# Nanobody variants against a DUF4259 domain-containing protein

Target, a DUF4259 domain-containing protein from Actinomycetes (possibly a single domain of it): MDKWNTGPFDNEEAAELLDDIKEGAVPLKELLPTKGHRYLESDHGALVVAMAHLAGGNLPEGISDDQVAELQTPEAKDLLRQSLEAVLADGTVSGLYTEWQQEGEAKLHEWKAKSHIDLA

Starting nanobody (VHH): EVQLVESGGGLVQPGGSLRLSCAASGFSIRWYLMSWVRQAPGKGLEWVATIDWRGNLKDYVDSVKGRFTISRDNAKKSLYLQMNSLRAEDTAVYYCARLHHNTGEIEYRGQGTLVTVSS

In silico complex, binder last:
């Protein structure tokens, strides 16, 4: 997966999602991992991180709360909280974790720190 | 405006092949579950194939399994149906469709493209 920094939107998957949100409706709720899913591929993990930050109010320029309202419900936040925990846990459950781990310990820790968000 | 435009239909002999295309505009297909459905002369709509937003999960009606392959190219906003080993019973108007995830009802479809399988 193409990525250029460690932030929650610093990859091609997240950038494409943001562009499409700006252009029109995206079925954001349907992109969430299903309950019971035990492994997240790296591209899906990148979307989970991006969606968790949108749900937490970290809105890039050009994106309003109305455009991401599906992610800001208690139900969506609960699922995002669980899914984000899995993405950041380890490589047995997260392809994205494995990709960052292969880039080195310092980059892995920086990515985890920037990706974590507390969803109330 | 959401639009879906099918193409690639035509007259083909039994055992032949056709590749159907669907061009989408007014939305990005990247994030949507997309389907092909068909309508044989004098019959109702029949679901043919569905592909998920990642392109990893593909499902087919039993009568076309092993013969038809659904695919997508999100960069070109296009959906495809490769049809091999065509049979007379595959004769139908084929529609590209965006289905509602919760109900499975057609939200949008195109005008269709006619496939005729005849000697």
């Amino acid at each position: 997966m193409d990525k250029w920094n460690t932030g929650p939107f610093d990859n091609e998957e997240a950038a494409e999602l943001l562009d499409d949100i700006k252009e029109g409706a995206v079925p954001l709720k349907e992109l969430l991992p299903t309950k019971g899913h035990r492994y997240l591929e790296s591209d899906h993990g990148a979307l989970v991180v991006a969606m968790a930050h949108l749900a937490g109010g970290n809105l890039p320029e050009g994106i309003s709360d109305d455009q991401v309202a599906e992610l800001q419900t208690p139900e969506a936040k609960d699922l995002l909280r669980q899914s984000l925990e899995a993405v950041l846990a380890d490589g047995t459950v997260s392809g994205l974790y494995t990709e960052w781990q292969q880039e080195g310990e310092a980059k892995l820790h920086e990515w985890k720190a920037k990706s974590h968000i507390d969803l109330a | 405006e959401v639009q879906l435009v099918e193409s690639g239909g035509g007259l083909v002999q039994p055992g032949g092949s056709l590749r159907l295309s669907c061009a989408a505009s007014g939305f990005s297909i990247r994030w949507y579950l997309m389907s092909w459905v068909r309508q044989a002369p004098g019959k109702g709509l029949e679901w043919v194939a569905t592909i998920d937003w990642r392109g990893n999960l593909k499902d087919y009606v039993d009568s076309v399994k092993g013969r038809f392959t659904i695919s997508r190219d999100n960069a070109k906003k296009s959906l495809y149906l490769q049809m091999n080993s065509l049979r007379a019973e595959d004769t139908a108007v084929y529609y590209c469709a965006r289905l509602h995830h919760n109900t499975g009802e057609i939200e949008y479809r195109g005008q269709g493209t006619l496939v005729t399988v005849s000697s």

The target site is largely helical and acidic. Helices supply E13, E16, L17, D20, E30, L31, D43, H44 and L47, while loops supply A25, V26, P27 and E41. Numbering runs sequentially along each chain and follows no antibody scheme. All structures and binding outcomes here are computed predictions, not assay results.

## CDR1 and CDR2

The first variant is I29->F, at a binder CDR1 position with no lasting target contact. It comes out ahead in the prediction and becomes the current lead. F29 also stays off the target, but binder L33 now touches target E30, so the larger side chain may adjust how the loop sits.

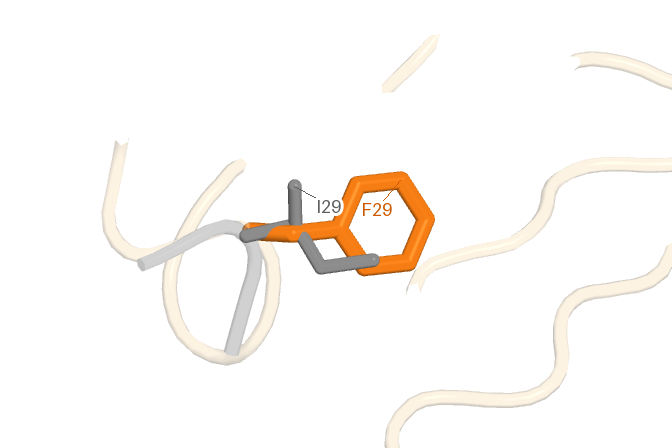
Binder I29->F, with the old side chain gray and the new one orange; target residues, blue in close-ups, are too distant to appear here. Each close-up shows one of several predicted models, with close polar atoms joined by dashes; the text counts only contacts that most of the models share.

R54->L replaces a CDR2 arginine that forms salt bridges with target E41 and D43 and lies against E41 and H44. The variant comes out behind, so R54 stays. The model cannot place it reliably, but leucine has no charge to pair with those carboxylates, a likely cost.

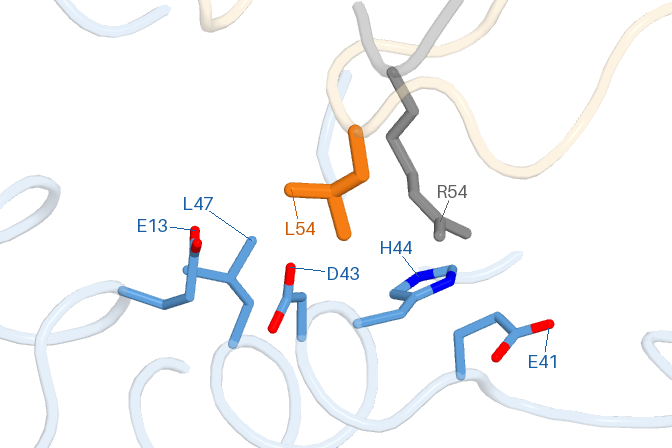
Binder R54->L with target E13, E41, D43, H44 and L47.

W31->R changes a CDR1 tryptophan that rests against target E16, L17, D20, V26, P27, L31 and L47 and hydrogen bonds to D20. The prediction puts it far behind the current lead, with no dependable binding geometry. Arginine suits the surrounding charge, but probably covers the nonpolar side chains poorly compared with a broad indole ring.

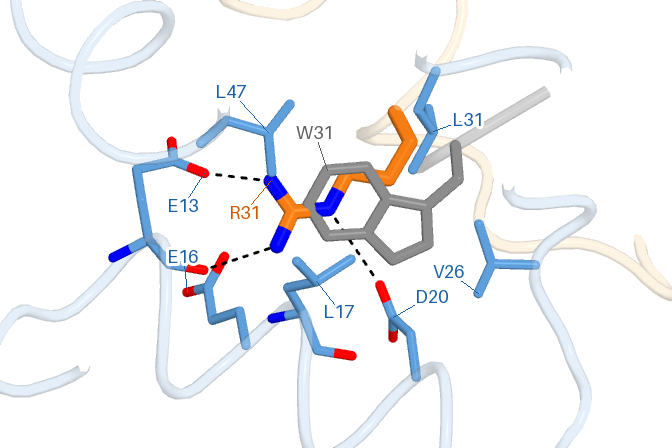
Binder W31->R with target E13, E16, L17, D20, V26, L31 and L47.

In CDR2, L57->E replaces a leucine that has no steady partner on the target. This variant comes out ahead, and E57 is carried forward. The glutamate finds no partner either, and binder L33 loses its touch on target E30. The contacts do not explain the gain.

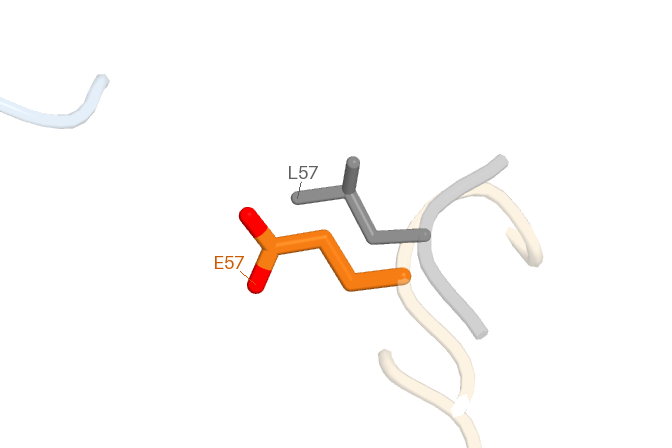
Binder L57->E, with no target residue near enough to draw.

S28->A alters a CDR1 serine that sits against target D20. It comes out ahead in the prediction and joins the current lead. Alanine keeps the same contact, which suggests the hydroxyl is dispensable, though the reason for the advantage is unclear.

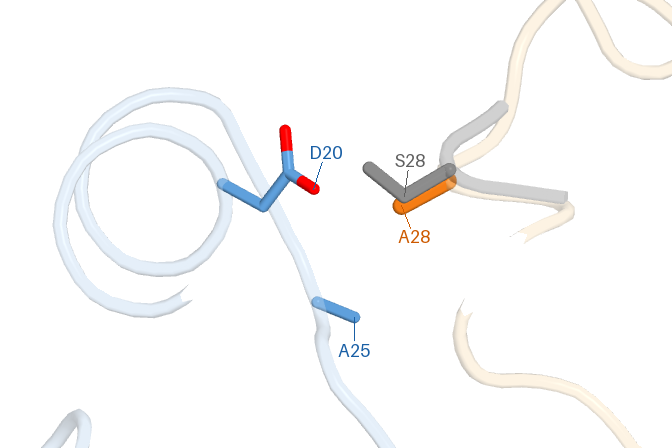
Binder S28->A with target D20 and A25.

W31->L puts an aliphatic side chain where the binder's tryptophan spans target L17, V26, P27, L31 and L47 and hydrogen bonds to D20. The variant falls far behind, and its placement is uncertain. Leucine is hydrophobic, but it is smaller and has no side-chain donor for D20, and either difference could matter.

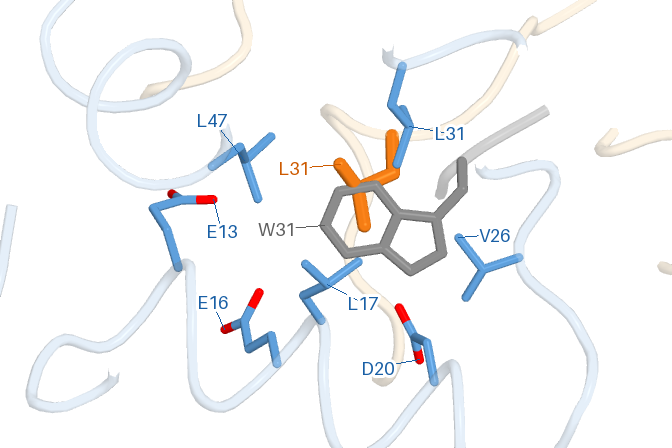
Binder W31->L with target E13, E16, L17, D20, V26, L31 and L47.

The CDR2 tryptophan changed in W53->M leans on target L31, H44 and L47. Methionine comes out far behind in the prediction, leaving W53 in place. No trustworthy complex emerges; a flexible chain is plausibly a poor substitute for a wide, rigid ring against these residues.

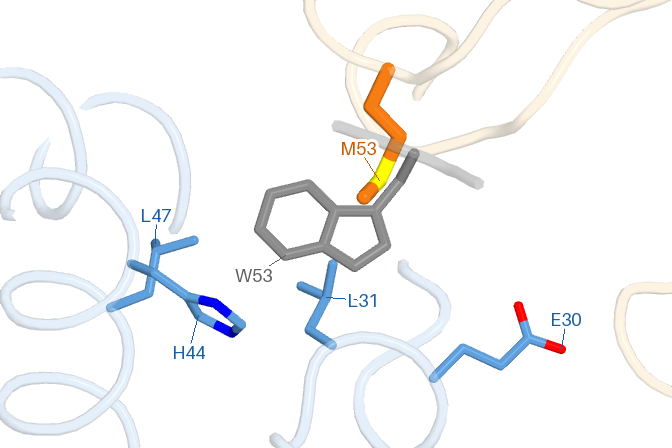
Binder W53->M with target E30, L31, H44 and L47.

W31->Y exchanges one aromatic for another where the binder meets the target's nonpolar patch and D20. It comes out far behind the current lead, and its contacts cannot be assigned with confidence. Aromatic character alone seems insufficient, perhaps because tyrosine has a smaller ring and holds its donor in a different place.

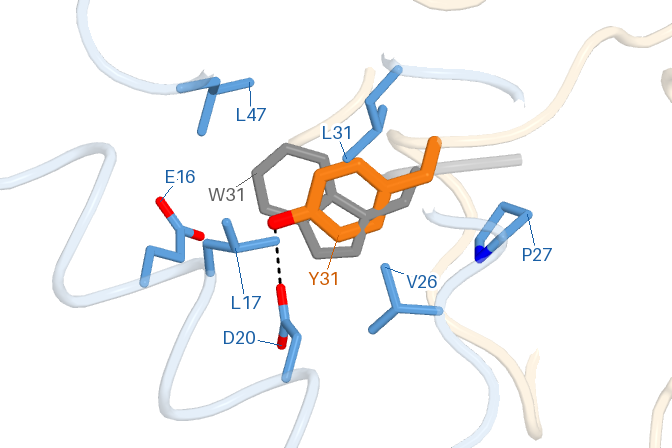
Binder W31->Y with target E16, L17, D20, V26, P27, L31 and L47.

L33->A shortens a CDR1 side chain that makes no persistent target contact in the current lead. The prediction places this variant ahead, and A33 is kept. Alanine has no steady contact either, so the effect may be indirect, such as giving neighbouring binder side chains room to settle.

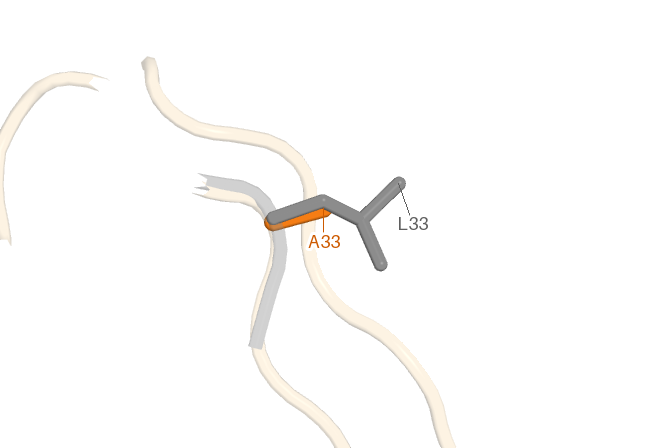
Binder L33->A, with no target residue close enough to show.

W53->N replaces a binder tryptophan that now hydrogen bonds to the backbone of target E30 as well as touching L31, H44 and L47. The variant comes out far behind and has no well-defined pose. Asparagine can donate a hydrogen bond, but it probably lacks the reach and nonpolar surface this spot needs.

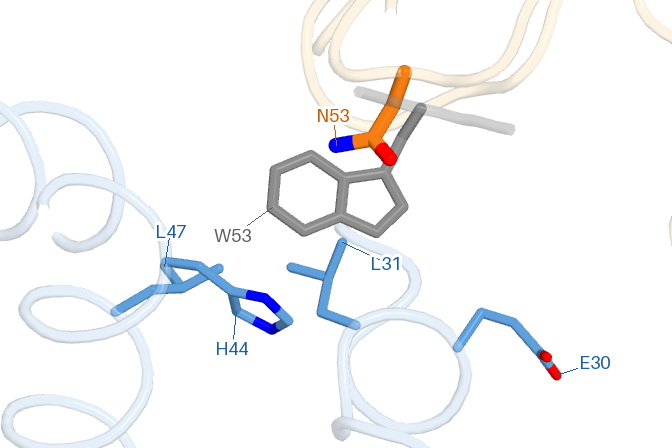
Binder W53->N with target E30, L31, H44 and L47.

W31->V sets a short, branched side chain in place of the binder ring that covers the target's nonpolar patch and bonds to D20. In the prediction it lands far behind. Its position on the target is unresolved, but valine is likely too small to span the patch and cannot supply the hydrogen bond.

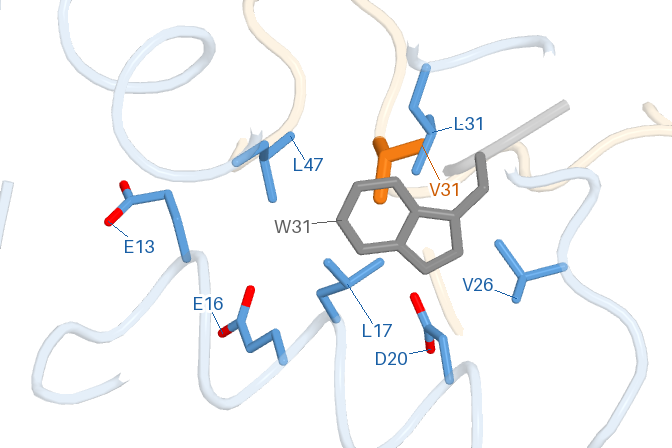
Binder W31->V with target E13, E16, L17, D20, V26, L31 and L47.

## CDR3, CDR1 and the surface around target P27 and E30

H101->N changes a CDR3 histidine that touches target E30 and hydrogen bonds to it. The variant comes out about level, and the current lead keeps H101. Asparagine holds the contact without the hydrogen bond, suggesting that this bond contributes little.

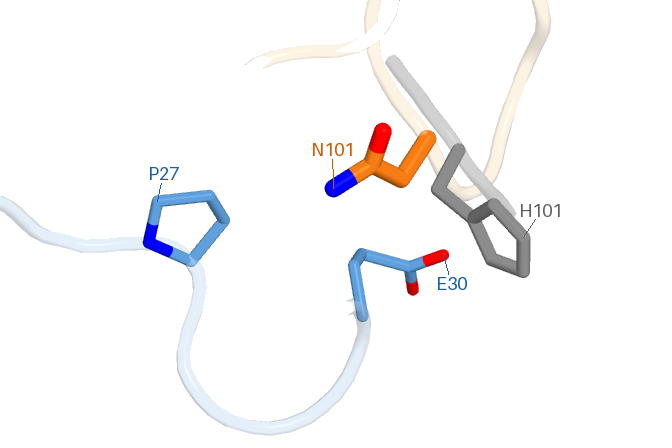
Binder H101->N with target P27 and E30.

Y32->V replaces a CDR1 tyrosine that lies against target P27 and hydrogen bonds to the backbone of A25. It comes out far behind in the prediction. Valine still touches P27, but the hydrogen bond is gone, binder A28 leaves target D20, and binder W31 leaves target P27. A new salt bridge from binder R98 to target E30 does not compensate. The tyrosine may help seat the whole loop.

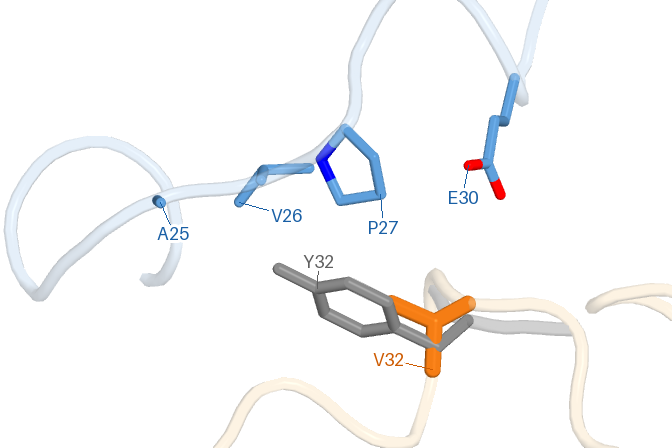
Binder Y32->V with target A25, V26, P27 and E30.

N102->W adds a large ring at a CDR3 position with no regular target contact. The variant finishes far behind the current lead. W102 hydrogen bonds to the backbone of target L31 and L32 and touches target L31, L32, P33, L40, H44 and V48, and the binder shifts. Binder Y32 gains a hydrogen bond to target E30, while binder W53 and R54 meet target D43 and E13, respectively. Binder R30 loses its salt bridge to target E13, and the A28 contact with target D20 and the W31 contact with target P27 disappear. Disturbing CDR1 may cost more than the new contacts return.

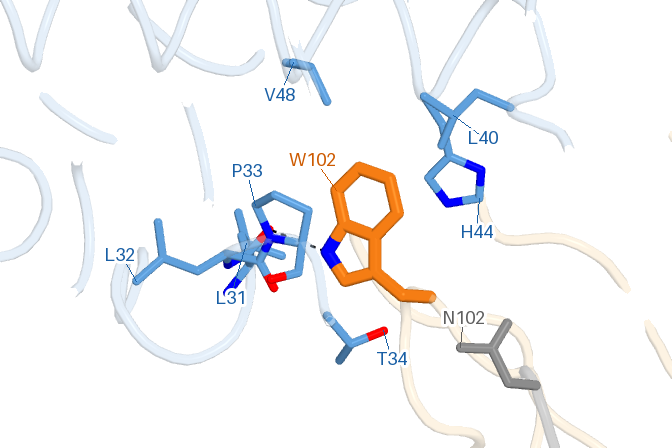
Binder N102->W, with the old binder laid onto the new pose, beside target L31, L32, P33, T34, L40, H44 and V48.

## Contacts with target E13, E16, D20 and E30

W31->L is tried again, now with A33 in the binder; the tryptophan still covers the target's nonpolar patch and bonds to D20. The variant comes out far behind, once more without a reliable pose. Shortening the nearby side chain apparently does not make leucine an adequate substitute.

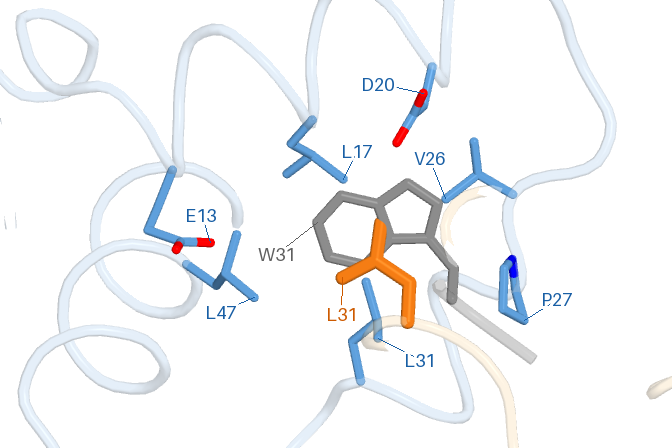
Binder W31->L with target E13, L17, D20, V26, P27, L31 and L47.

R30->Y replaces a CDR1 arginine that forms salt bridges with target E13 and E16 and rests along E16. The prediction leaves it far behind, with no settled placement. Losing the positive charge beside these glutamates is the likely cause.

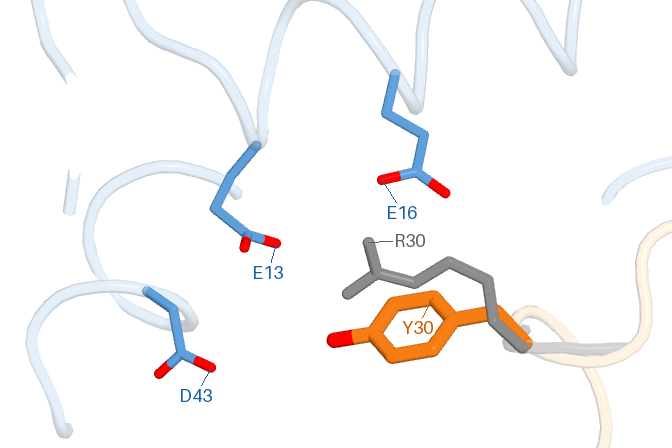
Binder R30->Y, with the variant laid onto the earlier design's pose, beside target E13, E16 and D43.

H101->K places a positive charge where the binder's histidine touches and hydrogen bonds to target E30. It comes out roughly even with the current lead, which stays unchanged. Lysine touches E30 but shows neither a hydrogen bond nor a salt bridge, which may be why its charge brings no clear benefit.

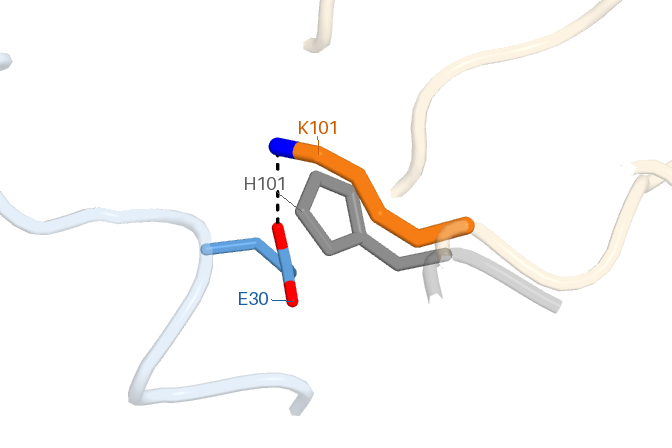
Binder H101->K with target E30.

## The whole interface

The best design overall carries S28->A, I29->F, L33->A and L57->E. It comes out far ahead of the start in the prediction, and its interface is modelled with moderate confidence.

Final nanobody: EVQLVESGGGLVQPGGSLRLSCAASGFAFRWYAMSWVRQAPGKGLEWVATIDWRGNEKDYVDSVKGRFTISRDNAKKSLYLQMNSLRAEDTAVYYCARLHHNTGEIEYRGQGTLVTVSS

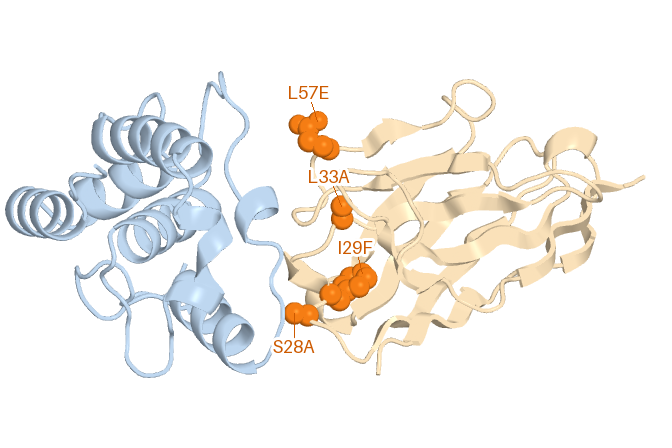
The final complex, with the target pale blue, the binder pale orange and the side chains that differ from the start as orange spheres.

The predictions favor large aromatic side chains over the target's nonpolar patch, with positive charges at its acidic margins. Binder W31 covers target L17, V26, P27, L31 and L47 and hydrogen bonds to D20. Binder W53 lies against target L31, H44 and L47 and bonds to the E30 backbone, while binder Y32 engages target A25 and P27. Arginine is preferred at binder position 30, facing target E13 and E16, and at 54, facing target E41 and D43.

Around this core, the predictions favor alanine at binder positions 28 and 33, phenylalanine at 29 and glutamate at 57, although only A28 steadily touches the target. Position 101 accepts histidine, asparagine or lysine about equally. For predicted binding, the changes to avoid are replacing W31, Y32 or W53, removing the charge of R30 or R54, and putting tryptophan at 102, where added contacts come with a shifted pose.